Client: The target is isopentenyldiphosphate isomerase from Actinomycetes: MGELVERVDEQDHVVAVVDRGEAIRERWMHRVATIVCRDGDGRILVHRRPDDVSRFPGQFNWMLGGAVDVGESYEEAAVRELAEELGVHADPRFVLKFLCDGVISPYWLGLHEVVITVPVQPDPKEVAWFDWLTEPELEEIVRRSEFVPDAREAFDRYRALGAPSHPFG

The starting antibody Fv, numbered sequentially along each chain, is: VH: EVQLVESGAEVKKPGSSVKVSCKASGGTFSRYDLSWVRQAPGQGLEWMGRIFALLGLTRYAQKFQGRVTITADESTSTAYMELSSLRSEDTAVYYCARGQDRRSGGVIMYWGQGTTVTVSS VL: QSALTQPASVSGSLGQSVTISCTGTSSFNIEKYPISWYQQHPGKAPNLMIYDKTRLSGVSNRFSGSKSGNTASLTISGLQAEDEADYYCSSYTVGGIWVFGGGTKLTVL

Co-folded model of the target and the binder:
Amino acid sequence: MGELVERVDEQDHVVAVVDRGEAIRERWMHRVATIVCRDGDGRILVHRRPDDVSRFPGQFNWMLGGAVDVGESYEEAAVRELAEELGVHADPRFVLKFLCDGVISPYWLGLHEVVITVPVQPDPKEVAWFDWLTEPELEEIVRRSEFVPDAREAFDRYRALGAPSHPFG
Amino acid sequence: EVQLVESGAEVKKPGSSVKVSCKASGGTFSRYDLSWVRQAPGQGLEWMGRIFALLGLTRYAQKFQGRVTITADESTSTAYMELSSLRSEDTAVYYCARGQDRRSGGVIMYWGQGTTVTVSS
Amino acid sequence: QSALTQPASVSGSLGQSVTISCTGTSSFNIEKYPISWYQQHPGKAPNLMIYDKTRLSGVSNRFSGSKSGNTASLTISGLQAEDEADYYCSSYTVGGIWVFGGGTKLTVL
């Protein structure tokens, strides 16, 4: 019996607290918070996962993130994941939410954005490589098979909103 | 086990270009940053730029922007550094160097033997 | 125009300890950056000794790295003749641009 998660319905209402392994096997929906990290010039942090992780080994993503913990909001999860994966303490701003038909199981994806102006301290258990890409550089590569499958759908939705390249004051 | 073997020494005239090759063996080439670092006689190490061949991403030190071009051929596991508009101050040993996994941006771990480029009239 | 400043030379006698400093600038504060240390013997390529505070496998425990504020230090204890070499610190900036210090020649007396 492992990690607990909140199972949600097709309207993103919490319906139960369940075992994460069971949620995956049964393909029950859960919540994931993601963060688009920008530098002061509007470039986006793109990273590669280590080769020795269980999920998406060696694959690239333009977003950081993870599962929302029991009793945690999307925003709280985004703050926690940013601190855990990059050692950055900031308040990401919510941008969009959608139901993602993930490779492993369906989930609600809450996408947030933050501007980072300090050096990052990536956790080597989560980040094997990173770079700050301009949007044109990312657009050229985000559809490649080396990227986590969900990265493309999230990117298309993010671009369709005309999401700001600058943070709000 | 990782080995980086560079092309041979070159003598060049001012105003010309040089292209140094670096062939990698003993590991996956394209999934690591491969850097070029030079060292003029009696001087320190100077990072010139890098390529991440898998995604075709390059970054250059500001000093070399516009004069250096770094490329790679994944099929032969070979990287290239071309430096144009050579001057006598470009006389140096040119190293290729590869990072390692598990570190943000990589640390430079493996070094080629160096290629001496002499620029003289 | 190095963003990392090292002394040009240091010296020590066999068996003693020396410390080589590596200091950032006001515009490149290294407190939050990992600092690597390289050893280079004449005519040879550099060799990575320390990444951040971690010694690489096979590197003698006589070599240690530390950092306090905007200054990193490489300490070599129990100096031996083969320690005579050039030593470089290195780091990267936001966006993965590498920088090297100017280098320090260690002379073993």

Consultant: All structures and binding outcomes here are computed, not measured.

Client: The first variant changes VH Asp33 to Leu, VH Phe52 to Leu, VH Ser104 to Ile and VL Val94 to Ile. On the target, the old residues respectively hydrogen-bond to Trp129, contact Phe60 and Trp129, contact Phe130, and graze Pro119 and Trp132. What happens?

Consultant: Predicted affinity is far lower, and no reliable pose emerges to show which substitution is responsible. The starting design remains the template.

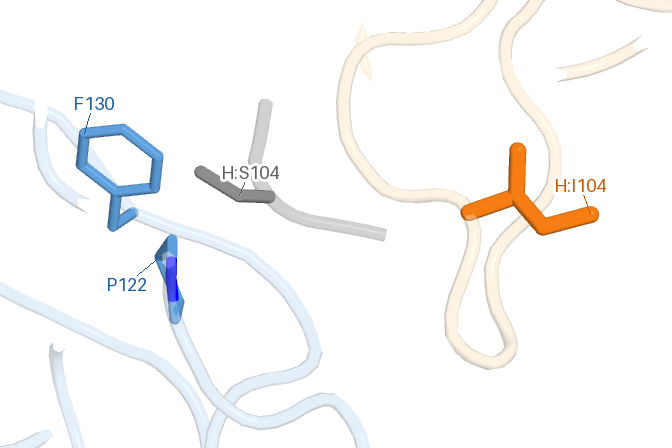
VH Ser104 to Ile, overlaid on the template's pose near target Pro122 and Phe130, with the old side chain gray, the new orange and target residues blue. Each close-up shows one of several predicted models, with close polar atoms joined by dashes; only those that persist from model to model count as bonds in the text.

Client: Next come VH Asp33 to Ala, VH Arg102 to Trp, VH Arg103 to Met and VL Lys32 to Asn. The originals respectively bond to target Trp129, pair with Asp52, brush Ala128 and rest against Pro119.

Consultant: These are predicted to destabilize the complex severely. Lost polar contacts may contribute, but the binder's placement is uncertain.

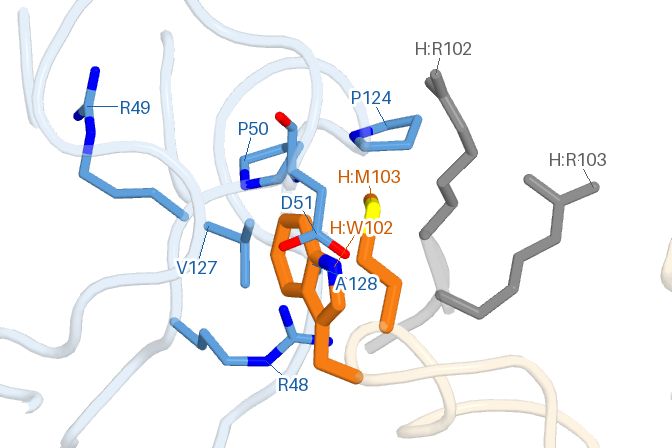
VH Arg102 to Trp and Arg103 to Met, overlaid near target Arg48, Asp51 and Ala128.

Client: What about VH Asp101 to Pro alone? This CDR-H3 aspartate forms a salt bridge with target Arg48, near the like-charged Asp51.

Consultant: It is predicted to diminish binding sharply. Proline only grazes target Ala128, so losing a polar partner for Arg48 probably outweighs any relief from repulsion.

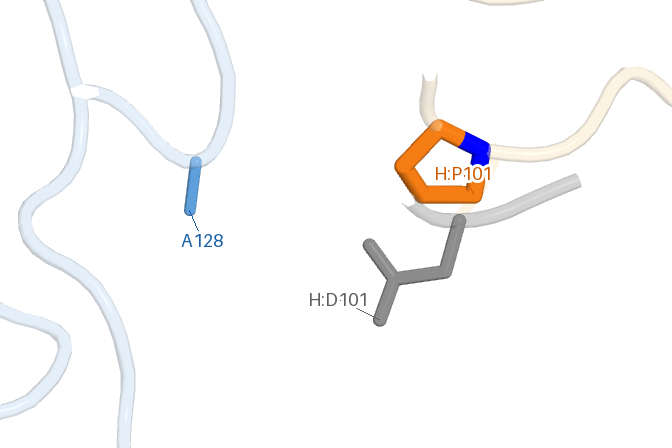
VH Asp101 to Pro beside target Ala128, in the variant's pose.

Client: And VH Asp33 to Asn with VH Arg59 to Thr? The aspartate bonds to target Trp129, while the arginine pairs with target Asp131 and Glu137 and bonds to the Trp132 backbone.

Consultant: Predicted affinity is much lower, with no dependable pose. Threonine cannot make those salt bridges, though either substitution could be responsible.

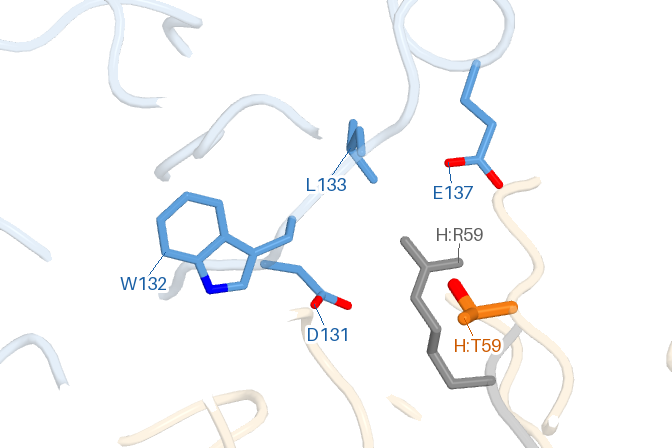
VH Arg59 to Thr near target Asp131, Trp132 and Glu137.

Client: How does VH Phe52 to Met fare? The CDR-H2 ring lies against target Phe60 and Trp129.

Consultant: It is predicted to boost binding and becomes the template. Methionine keeps both contacts, VH Arg31 gains packing and a backbone hydrogen bond with target Arg48, and VH Asp101 meets target Ala128. A flexible hydrophobic chain may let neighboring loops settle closer.

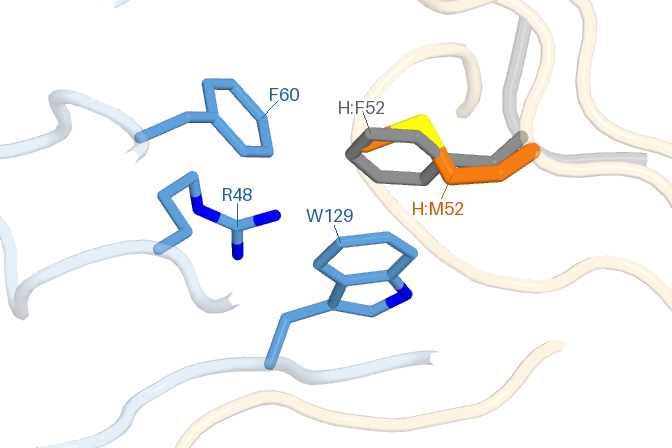
VH Phe52 to Met with target Arg48, Phe60 and Trp129.

Client: Now VL Tyr33 to Phe and VL Gly95 to Trp. The tyrosine contacts target Pro119, and the glycine skims target Arg43 and Trp132.

Consultant: Predicted affinity is lower. Phenylalanine keeps Pro119 and tryptophan reaches target Asp39, but VH Leu55 loses target Trp129. The added bulk might disturb the fit, though its effect is not isolated.

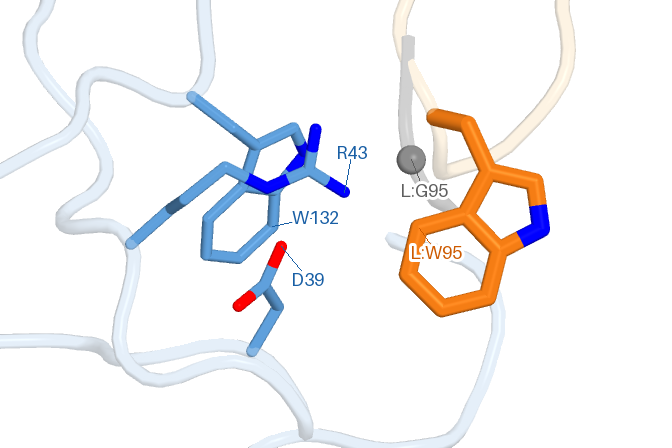
VL Gly95 to Trp near target Asp39, Arg43 and Trp132.

Client: What of VH Asp101 to Tyr, replacing the partner of target Arg48 and Ala128?

Consultant: This is predicted to destabilize the complex. Tyrosine contacts target Ala128 and Trp129, but the pose shifts and VH Arg102 loses its backbone bond to Ala128. Extra packing apparently cannot replace the polar contacts.

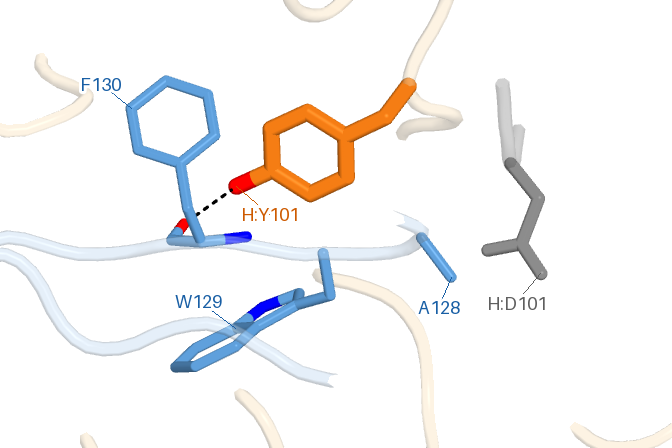
VH Asp101 to Tyr with target Ala128, Trp129 and Phe130, in the variant's pose.

Client: Suppose VH Asp33 to Glu accompanies VL Tyr33 to Phe, at the contacts with target Trp129 and Pro119?

Consultant: Predicted affinity is far lower. Both contacts survive, but VH Arg31 loses packing against target Arg48, and VH Leu55 against Trp129. The earlier variant containing VL Phe33 suffers less, which suggests glutamate's extra length fits poorly.

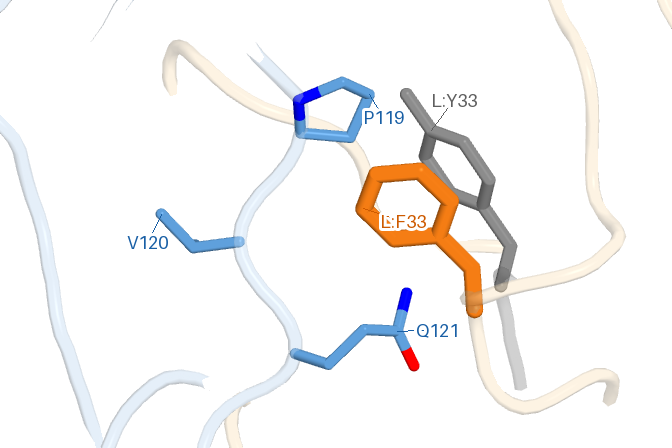
VL Tyr33 to Phe with target Pro119, Val120 and Gln121, in the variant's pose.

Client: Next are VH Asp33 to Trp, VH Leu55 to Ile, VH Leu57 to Tyr and VL Gly95 to Ser. The aspartate bonds to target Trp129, the leucines cover Phe60, Trp129, Leu133, Glu137 and Ile141, and the glycine brushes Arg43 and Trp132.

Consultant: Together they are predicted to diminish binding greatly. Crowding around Trp129 is plausible, but there is no trustworthy pose to confirm it.

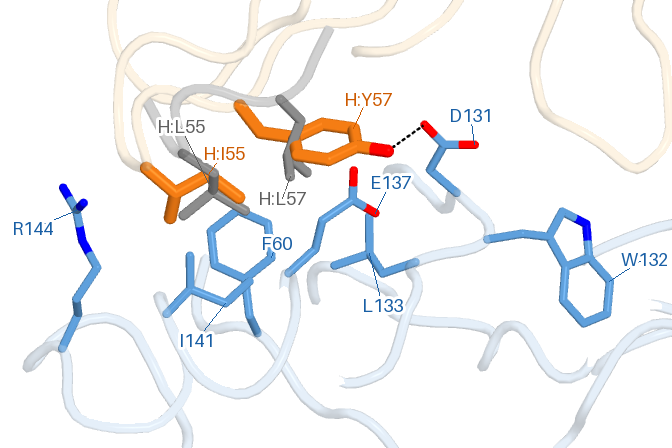
VH Leu55 to Ile and Leu57 to Tyr near target Phe60, Leu133, Glu137 and Ile141.

Client: And VH Leu54 to Glu with VH Leu57 to Asp? The first leucine touches target Phe60 and bonds through its backbone to Arg144; the second touches Trp129, Leu133 and Glu137.

Consultant: The pair is predicted to destabilize the complex badly, leaving its arrangement unresolved. Carboxylates probably suit neither this hydrophobic patch nor its acidic rim.

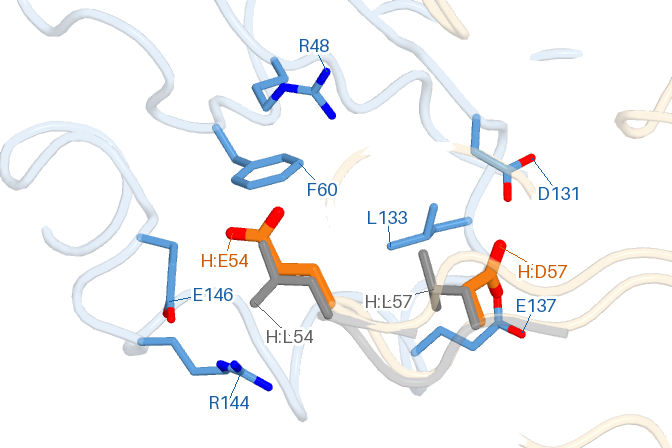
VH Leu54 to Glu and Leu57 to Asp, overlaid near target Phe60, Leu133, Glu137 and Glu146.

Client: Consider VH Leu54 to Ile, VH Arg59 to Lys, VL Gly95 to Ala and VL Gly96 to Ala. The leucine meets target Phe60, the arginine bridges Asp131 and Glu137, and both glycines graze Trp132.

Consultant: Predicted affinity is much lower. The pose shifts, and although VL Ala96 reaches target Phe130 and Asp131, isoleucine trades Phe60 for Glu146 and lysine holds only Asp131. Either loss could matter.

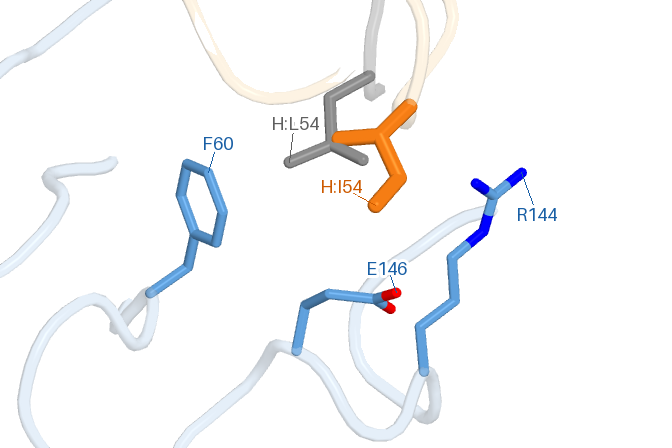
VH Leu54 to Ile with target Phe60, Arg144 and Glu146.

Client: What about VH Tyr32 to Gln and VL Gly96 to Asn? The tyrosine has no consistent contact, and the glycine skims target Trp132.

Consultant: This variant is predicted to stabilize the complex and becomes the template. Glutamine bonds to the target Ala128 backbone and asparagine rests on Phe130; either may help. VH Asp101 exchanges its salt bridge with target Arg48 for a backbone hydrogen bond, so that bridge itself seems dispensable.

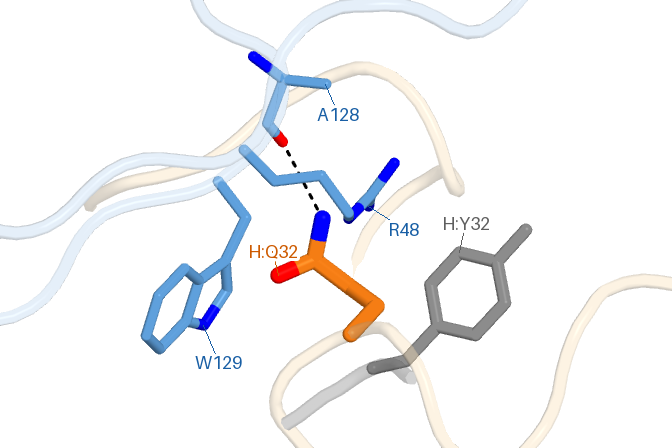
VH Tyr32 to Gln near target Arg48, Ala128 and Trp129.

Client: And VH Leu55 to Val, where leucine spans target Phe60, Trp129 and Ile141?

Consultant: That is predicted to diminish binding. Valine contacts target Glu140, Ile141 and Arg144, seemingly too short to reach the aromatic pair. VH Gln32 also loses its bond to target Ala128.

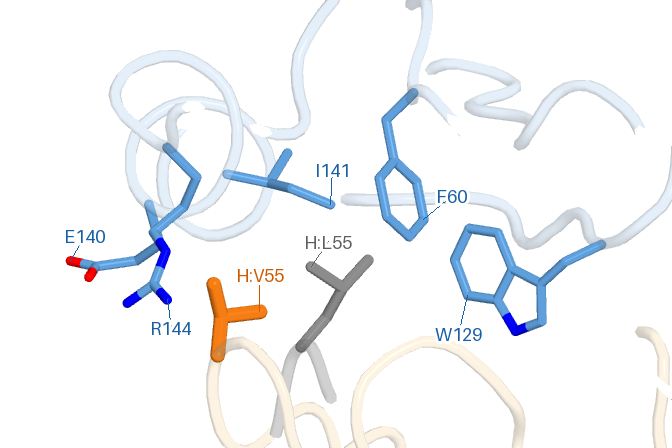
VH Leu55 to Val with target Phe60, Trp129, Ile141 and Arg144.

Client: Now VH Arg59 to Lys, VH Gly105 to Asn, VL Asp52 to Tyr and VL Asn96 to Thr. The originals respectively bridge target Asp131 and Glu137, graze Phe130, graze Gln121 and lie against Phe130.

Consultant: Predicted affinity is lower. The last three gain hydrogen bonds to the target's Phe130 backbone, Gln121 and Asp131. Lysine again loses target Glu137 and Trp132, suggesting that arginine's broad, branched tip matters.

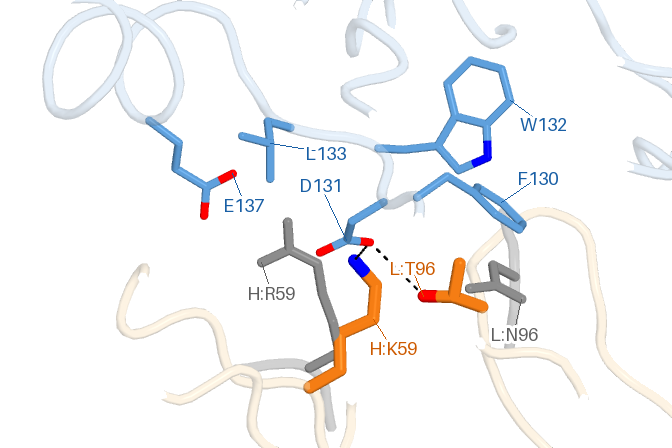
VH Arg59 to Lys and VL Asn96 to Thr near target Phe130, Asp131 and Glu137.

Client: How about VH Ser104 to Ala, VH Ile108 to Leu, VH Met109 to Asp and VL Gly95 to Ser? The old serine touches target Trp129 and Phe130, the glycine brushes Trp132, and the others lack steady contacts.

Consultant: Predicted affinity is higher, making this the template. Alanine nestles among target Pro122, Val127, Ala128, Trp129 and Phe130, bonding backbone to backbone with Ala128, while VL Asn96 gains a bond to target Asp131. A small nonpolar residue probably suits this niche, though the other substitutions may contribute.

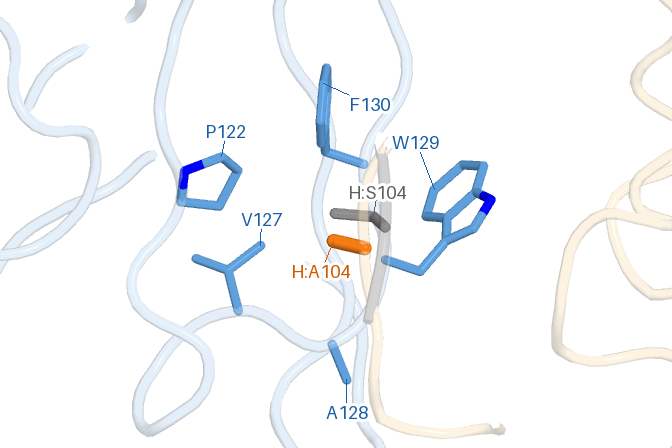
VH Ser104 to Ala among target Pro122, Val127, Ala128, Trp129 and Phe130.

Client: And VL Lys32 to Asp with VL Val94 to Leu? Their backbones bond to target Gln121 and Trp132 respectively, and the valine contacts Thr117, Val118 and Pro119.

Consultant: Predicted affinity is essentially unchanged, so the template stays. Aspartate keeps its bond and adds Pro119; leucine keeps the packing but loses Trp132. Gains and losses may cancel.

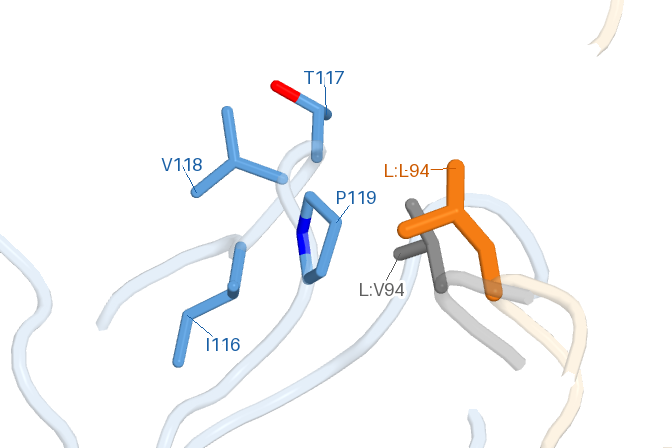
VL Val94 to Leu near target Thr117, Val118 and Pro119.

Client: Which design is best overall?

Consultant: The one carrying VH Gln32, Met52, Ala104, Leu108 and Asp109 with VL Ser95 and Asn96. Its modelled interface is confident, and its predicted affinity is far higher than at the start: VH: EVQLVESGAEVKKPGSSVKVSCKASGGTFSRQDLSWVRQAPGQGLEWMGRIMALLGLTRYAQKFQGRVTITADESTSTAYMELSSLRSEDTAVYYCARGQDRRAGGVLDYWGQGTTVTVSS VL: QSALTQPASVSGSLGQSVTISCTGTSSFNIEKYPISWYQQHPGKAPNLMIYDKTRLSGVSNRFSGSKSGNTASLTISGLQAEDEADYYCSSYTVSNIWVFGGGTKLTVL

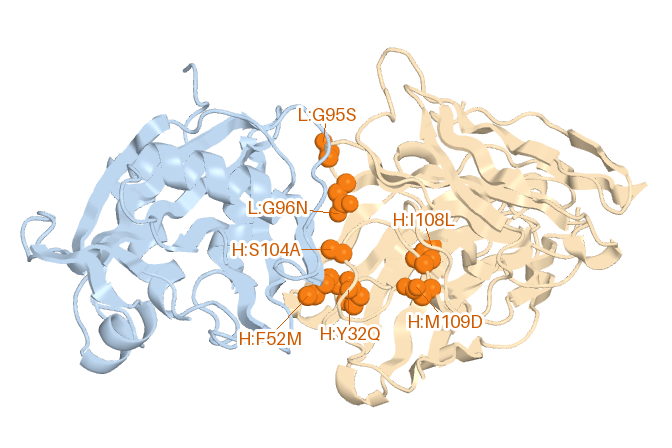
The final complex, with the target pale blue, the binder pale orange and substituted side chains as orange spheres.

Client: What does this target want?

Consultant: The predictions favor hydrophobic VH Met52, Leu54, Leu55 and Leu57 over the target's Phe60 and Trp129 patch, with short, acidic VH Asp33 bonding to Trp129. They favor arginines facing target acids: VH Arg50 at Asp131, VH Arg59 at Asp131 and Glu137, and VH Arg102 at Asp52. VH Asp101 is preferred beside target Arg48. Small VH Ala104 and polar VH Gln32 and VL Asn96 also look useful, though only in combined variants.

They disfavor proline or tyrosine at VH 101 and valine at VH 55. On evidence from combinations, they also argue against replacing VH Asp33 or Arg59, or putting acids on the hydrophobic patch.